A phenylalanine sits among the leucines, isoleucines and tyrosines of a largely helical, hydrophobic site on the target, a DUF4277 domain-containing protein from Geobacillus. The binder is a 90-residue minibinder. Nothing here rests on measurement: every structure and every effect on binding is a prediction.

Target sequence: MNVQVKKVYRNDYLNIISALFKKLGLPQLIDHLVPVDPQCQTRVSDAVQAIIYNLFDGRQALVHVERWAQEIDLEKLVRPGLHPSWLNDDALARHLDRLYGADIHKVISTCLIHIYRKEGLS

Starting binder: MSSLEVLKAIGNAKSPKEAAKILKEFIESSDVSPRTKAIMRQMLDAFEREVKKDDDDGGGFSPLLRLVAGLIAILLVGLTKEEEEEEKKS

The predicted pose of the binder on its target:
Amino acid sequence: MNVQVKKVYRNDYLNIISALFKKLGLPQLIDHLVPVDPQCQTRVSDAVQAIIYNLFDGRQALVHVERWAQEIDLEKLVRPGLHPSWLNDDALARHLDRLYGADIHKVISTCLIHIYRKEGLS
Amino acid sequence: MSSLEVLKAIGNAKSPKEAAKILKEFIESSDVSPRTKAIMRQMLDAFEREVKKDDDDGGGFSPLLRLVAGLIAILLVGLTKEEEEEEKKS
């Protein structure tokens, strides 16, 4: 009986969603639409992904994301080099404020148009 | 319900409960594999849990919930299109 895996990541589901999010080009598009200072350790897309994957994982409501990020394979789900401590409440709040200020409807609409063009919908 | 119709409906939704109903209708009408439909349902279930937590303010549709609903709609459309691409490869 070997239950010695150091972290058990919940996972075909989140991995599929993460792969799709990336395949659709959404992280790059979000960060283009809502840019942050290049010296920031995180981007708006990091915050968006952490929030939606936390929600989909079902362990916590949209709070305690930093603690949740310590319990999952953050680098696989979001991006290499991303540290859970960078997804603290203040950082997330600042990124969400940037996103809200950029008009969420416009961001979502632009992502939709991008998907239609990328998928070759006709 | 078409991909364009779900996206326009989500943009016009007046409440999180209405958004959840729109997503559910799209999922139920989608012609996708049982595995893909299960993934779609898991995303809807997560959204519905958040809607229930926020039910004391049913007149409001918070910016965060609007973002999540919109992103779910995008991901649902993406799953449908990805499955269509896989069918063409065979």

That phenylalanine is target F56, and the binder's helices 3 and 4 both lean on it. Helix 4 runs across much of the site, while helix 1 meets target L112 and Y116. Each round changes the reference, meaning the best design so far, and is judged against it.

Round 1 makes L67R in helix 4, where the leucine rests on target L99. What L67R does, in the prediction, is cut binding sharply. The arginine hydrogen-bonds to the backbone of target L99 and also reaches Y100 and I104, but the cost of placing a charge in this greasy patch probably outweighs the added contact. The leucine stays.

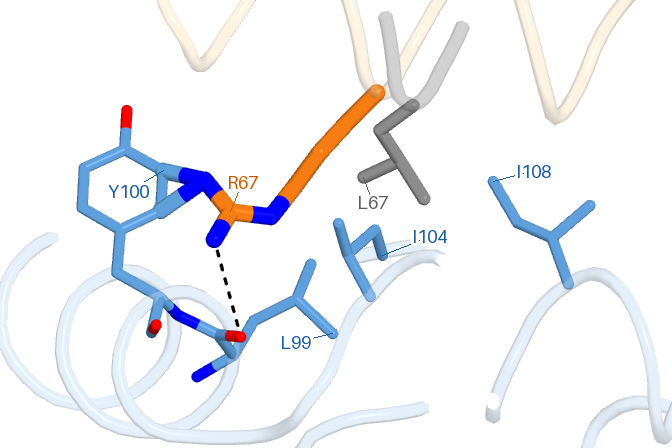
L67R beside target L99, Y100, I104 and I108, with the old side chain gray, the new one orange and target residues blue. Dashes in these pictures mark polar contacts in a single prediction; the text counts only contacts that most of the models share.

Round 2 makes R49K in helix 3, where the arginine grazes target L55, F56 and G58. In terms of predicted binding, R49K is a long step backward from the reference. The lysine keeps the charge but holds no steady contact with the target. Arginine's reach may matter, though such faint contacts hardly explain so large a loss.

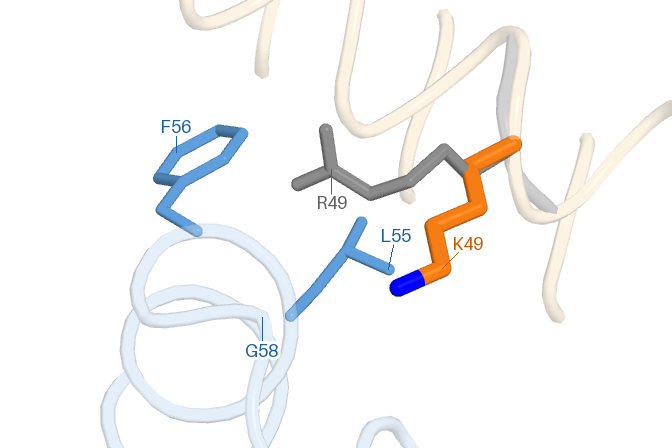
R49K with target L55, F56 and G58.

Round 3 makes I39F in helix 3, where the isoleucine lies against target Y13 and I16. Flag on I39F: a large predicted affinity loss. The complex no longer settles into a trustworthy arrangement, so new contacts cannot be read. A rigid ring may be too bulky for this spot, and the isoleucine is kept.

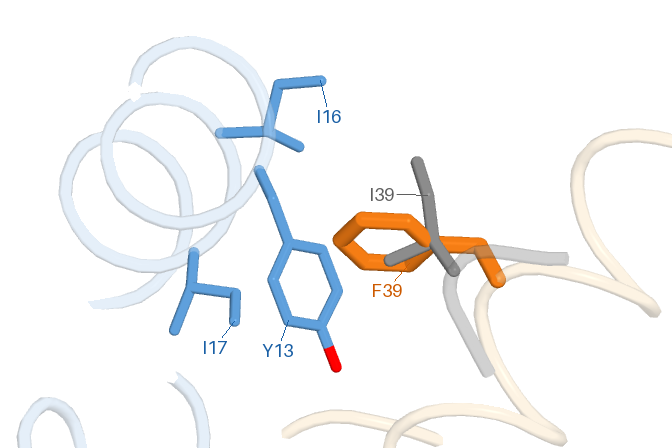
I39F near target Y13, I16 and I17.

Round 4 makes L75M in helix 4, where the leucine nestles among target L20, F21 and F56. Computed for L75M: much weaker binding to the target. Here too the binder's placement is uncertain. Methionine is also hydrophobic, so the pocket may depend on leucine's branched, less flexible shape.

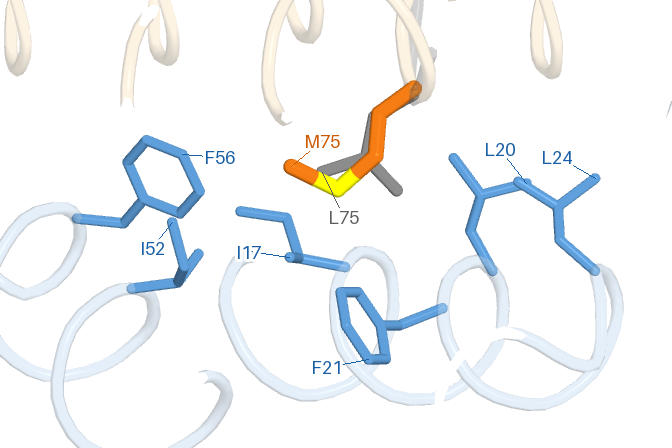
L75M amid target I17, L20, F21, L24, I52 and F56.

Round 5 makes I72T in helix 4, where the isoleucine touches target F56. What I72T does is boost predicted binding, and this design becomes the reference. Threonine still meets F56. Binder L67, V68 and L71 pick up target V48, I52 and F21 respectively, while binder I39 lets go of target I16. The smaller side chain may let helix 4 settle differently.

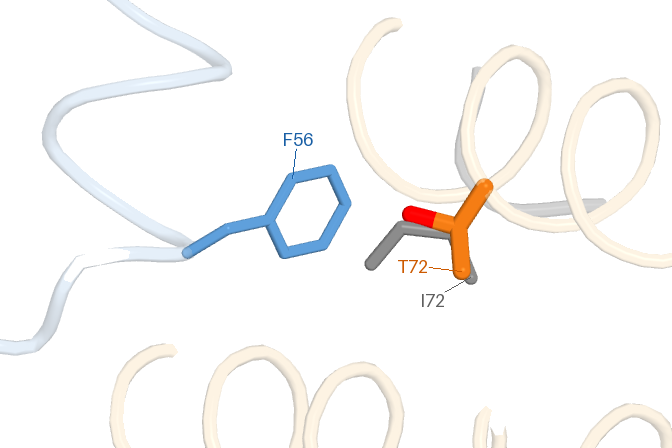
I72T against target F56.

Round 6 makes L7I in helix 1, where the leucine contacts target L112 and Y116. For predicted binding, L7I is neither a gain nor a loss. Isoleucine keeps L112 but misses Y116, and helix 4 trades some contacts for others. The changes seem to cancel, and the reference stands.

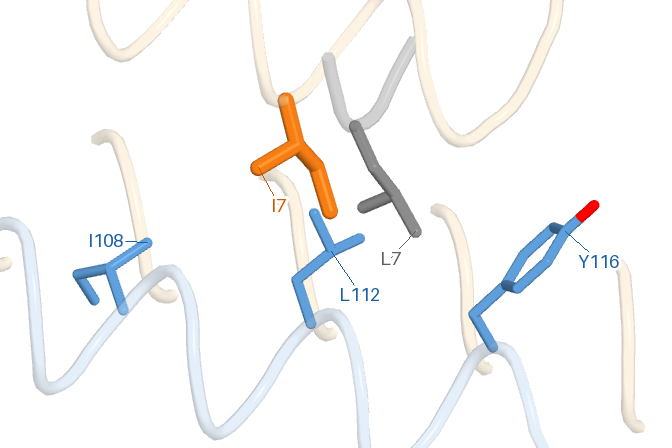
L7I with target I108, L112 and Y116.

Round 7 combines R35W and Q42M in helix 3 with R66G in helix 4. Binder R35 brushes target I16, Q42 lies on target Y13, and R66 on target H105. Flag on this set: a predicted affinity loss, so it is dropped. The tryptophan still only skims I16, the methionine keeps Y13 and adds a backbone hydrogen bond to it, and the glycine gives up H105. Glycine may loosen helix 4, but no single substitution can be blamed.

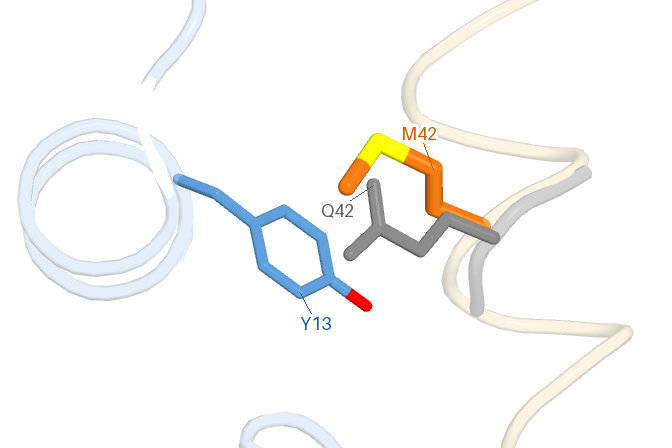
Q42M next to target Y13.

Round 8 combines I39Y, Q42N and L67E. Binder I39 and Q42 both touch target Y13, and L67 sits among target V48, L99 and I104. Computed for the trio: far weaker binding. The tyrosine spreads over target Y9, Y13 and I16, the asparagine keeps Y13, and the glutamate retains only L99. Binder I74 also loses target L112 and I115. The effects cannot be separated, but a ring at 39 and a charge at 67 both echo earlier losses.

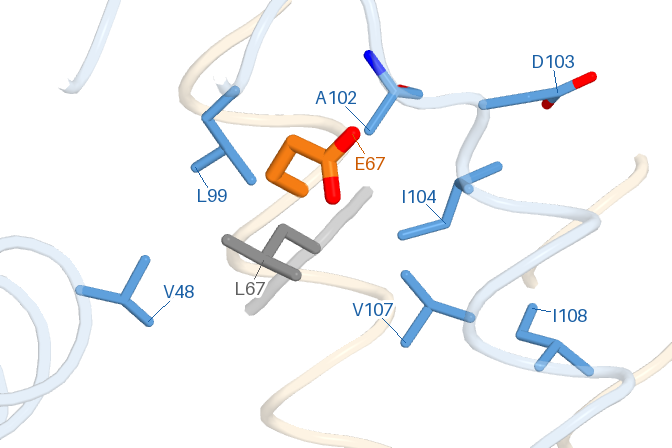
L67E with target V48, L99, A102, D103, I104, V107 and I108.

Round 9 makes L4K in helix 1, where the leucine leans on target Y116. What L4K does, as modelled, is strengthen binding, which makes it the new reference. The lysine keeps that contact and adds a hydrogen bond to Y116, while binder I10 gains target L112 and binder E82 gains target L20. A long chain with a polar tip plausibly suits a tyrosine at the edge of the site.

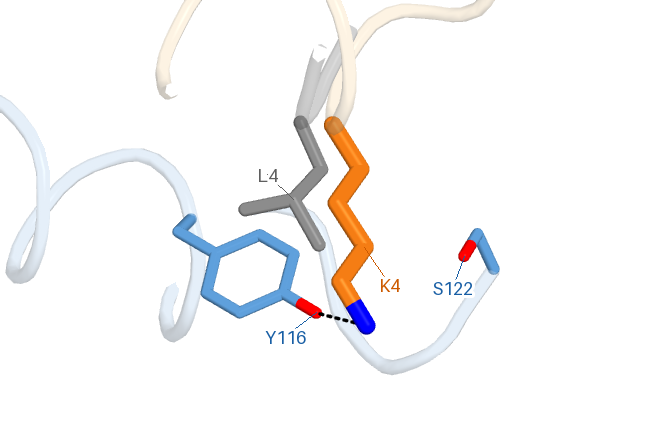
L4K near target Y116 and S122.

Round 10 makes R66L in helix 4, where the arginine rests against target H105. In terms of expected binding, R66L is level with the reference and is not adopted. Leucine touches H105 too, so the charge appears dispensable. The hydrogen bond from binder K4 to target Y116 also disappears, at no evident cost.

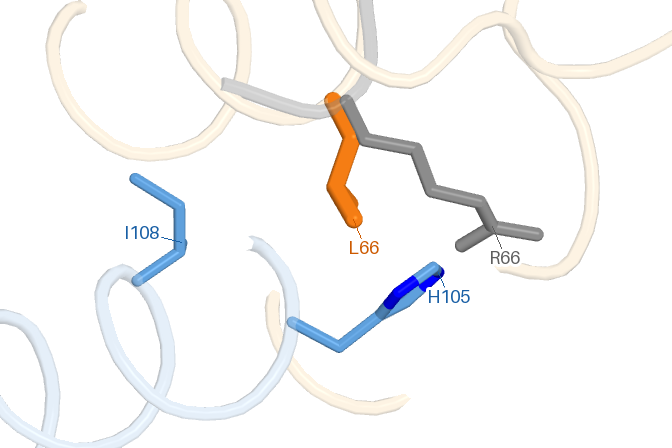
R66L beside target H105 and I108.

Round 11 makes T72I, putting isoleucine back where the threonine meets target F56. Flag on T72I: probably no change in predicted affinity, so threonine stays. The isoleucine contacts F56 as before, and binder L75 gains target I17. This tempers round 5: threonine's advantage may depend on the surrounding sequence, and either residue now serves.

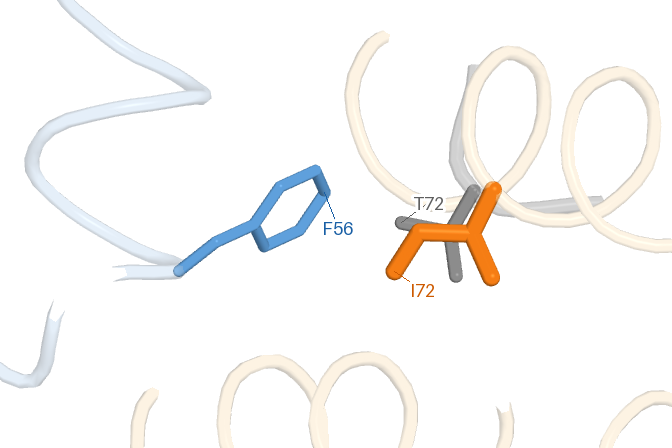
T72I against target F56.

Round 12 combines K4L, K24R and Q42R. Binder K4 touches and hydrogen-bonds to target Y116, K24 in helix 2 has no stable partner on the target, and Q42 lies on target Y13. Computed for the set: essentially unaltered binding, and the reference holds. The leucine keeps Y116 without the hydrogen bond, R24 stays out of contact, and R42 keeps Y13. Either lysine's advantage at 4 is fragile or another substitution offsets its removal.

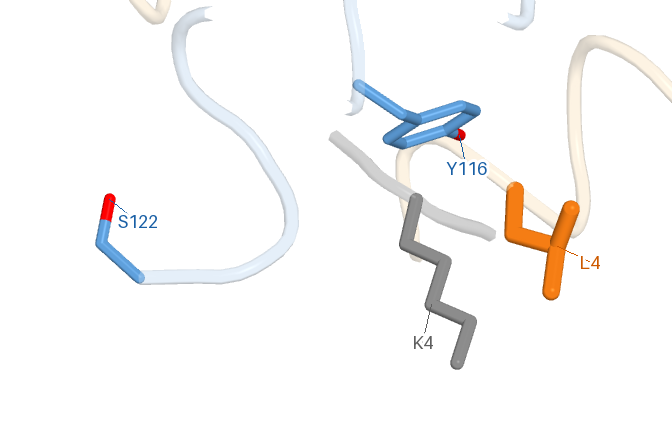
K4L near target Y116 and S122.

Round 13 combines S3N in helix 1, Q42R in helix 3 and G70A in helix 4. Binder S3 has no lasting target contact, Q42 touches target Y13, and G70 just grazes target I108 and L112. What the set does is raise predicted binding, and all of it enters the reference. The asparagine hydrogen-bonds to target E119, the arginine stays on Y13, and the alanine presses against L112. Binder K4 trades its hydrogen bond to target Y116 for contact with E119, and binder L64 reaches target L96. Alanine may fill a small gap and steady the helix while asparagine secures the rim, but neither is tested alone.

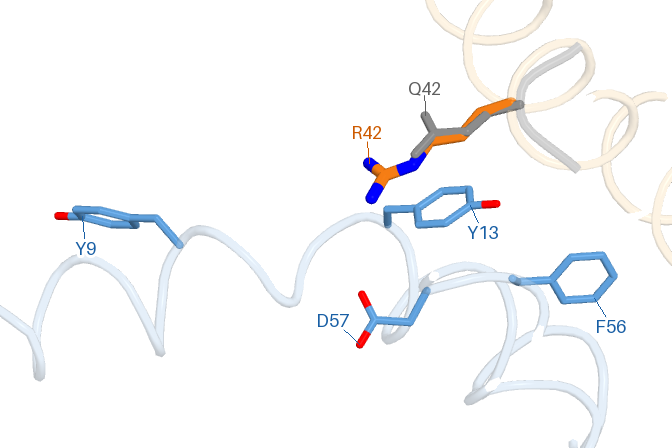
Q42R with target Y9, Y13, F56 and D57.

Round 14 makes R66L in this new setting, where the arginine only skims target H105 and I108. For modelled binding, R66L is neither ahead of the reference nor behind it. The leucine is just as loosely engaged, which suggests a peripheral position. Arginine is retained.

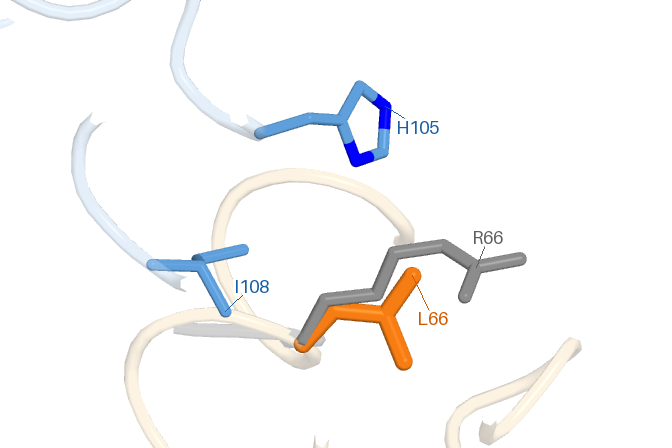
R66L beside target H105 and I108.

Round 15 makes K53R in helix 3, where the lysine has no consistent target contact. Flag on K53R: a likely no-op for predicted affinity, and it is left out. The arginine finds no partner either, as one would expect of a like-for-like swap away from the interface.

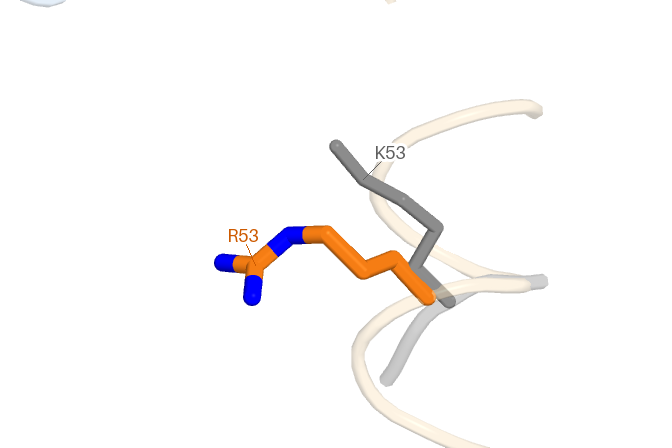
K53R, with no target residue near enough to draw.

Round 16 makes G11L in helix 1, where the glycine makes glancing contact with target L112. Computed for G11L: about the same binding, so glycine remains. The leucine rests on target S109 and L112, and binder L7 regains L112, but binder L64 loses target L96. Added packing at one end may be offset at the other.

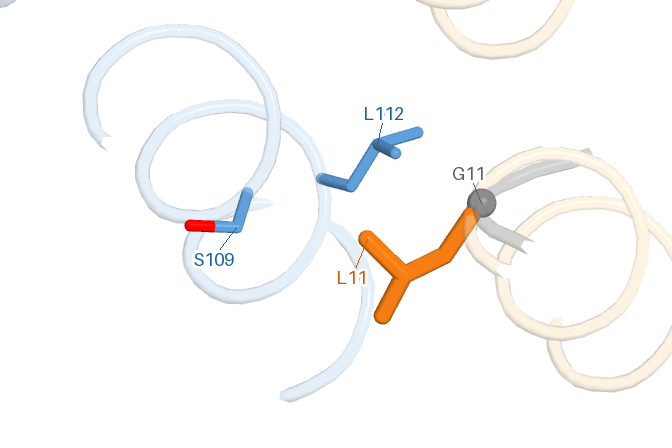
G11L against target S109 and L112.

Round 17 makes K81R in helix 4, where the lysine forms a salt bridge with target E119. What K81R does is leave predicted binding as it was, and the lysine stays. Arginine forms the same bridge, so either positive side chain seems adequate.

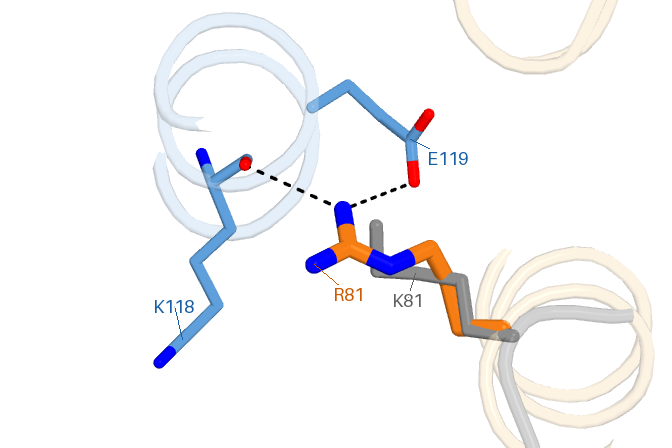
K81R near target K118 and E119.

Round 18 makes S62D in the loop before helix 4, where the serine has no settled contact with the target. In terms of predicted binding, S62D is on a par with the reference and is not kept. The aspartate brushes target Y100 while binder P63 slips off it, apparently an even exchange.

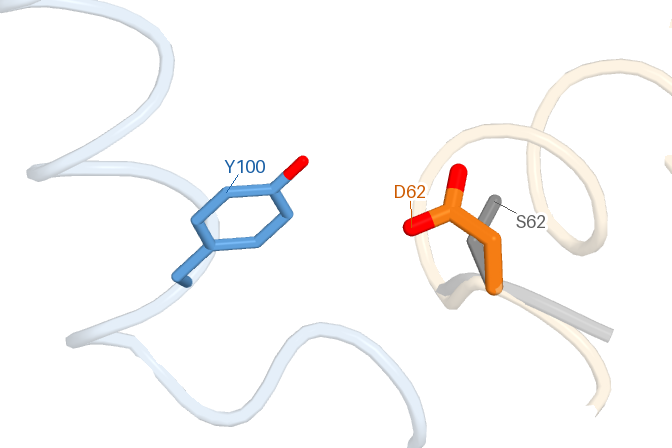
S62D beside target Y100.

The best design overall is the one from round 13, carrying S3N, L4K, Q42R, G70A and I72T. It is predicted to bind far better than the starting binder, with a confidently modelled interface.

Final binder: MSNKEVLKAIGNAKSPKEAAKILKEFIESSDVSPRTKAIMRRMLDAFEREVKKDDDDGGGFSPLLRLVAALTAILLVGLTKEEEEEEKKS

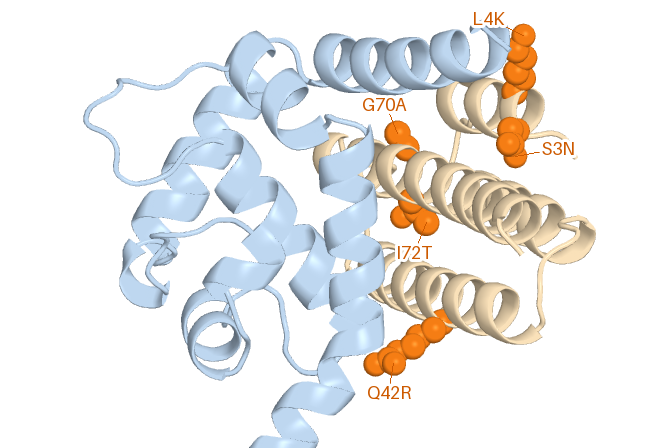
The whole final complex, with the target pale blue, the binder pale orange and side chains that differ from the start as orange spheres.

The predictions favor a hydrophobic helix 4 fitted closely to this target. Binder 75 wants leucine for target L20, F21 and F56, and binder 67 wants an uncharged, aliphatic side chain near target L99, I104 and I108. Binder L71 and I74 complete that face, though neither is varied here. Threonine or isoleucine serves at 72, and alanine at 70 belongs to the best combination. On helix 3, the models favor isoleucine at 39 against target Y13 and arginine at 49, while M43 and A46, also unvaried, cover target F56.

At the rim, the favored design is polar: asparagine at binder 3 and lysine or arginine at 81 for target E119, lysine at 4 beside target Y116, and glutamates at 82 and 85 for target K23. Binder positions 7, 11, 53, 62 and 66 tolerate the single substitutions tried. The predictions argue against a charge at 67, an aromatic ring at 39, methionine at 75 and lysine at 49, and extra contacts alone are no sign of tighter predicted binding.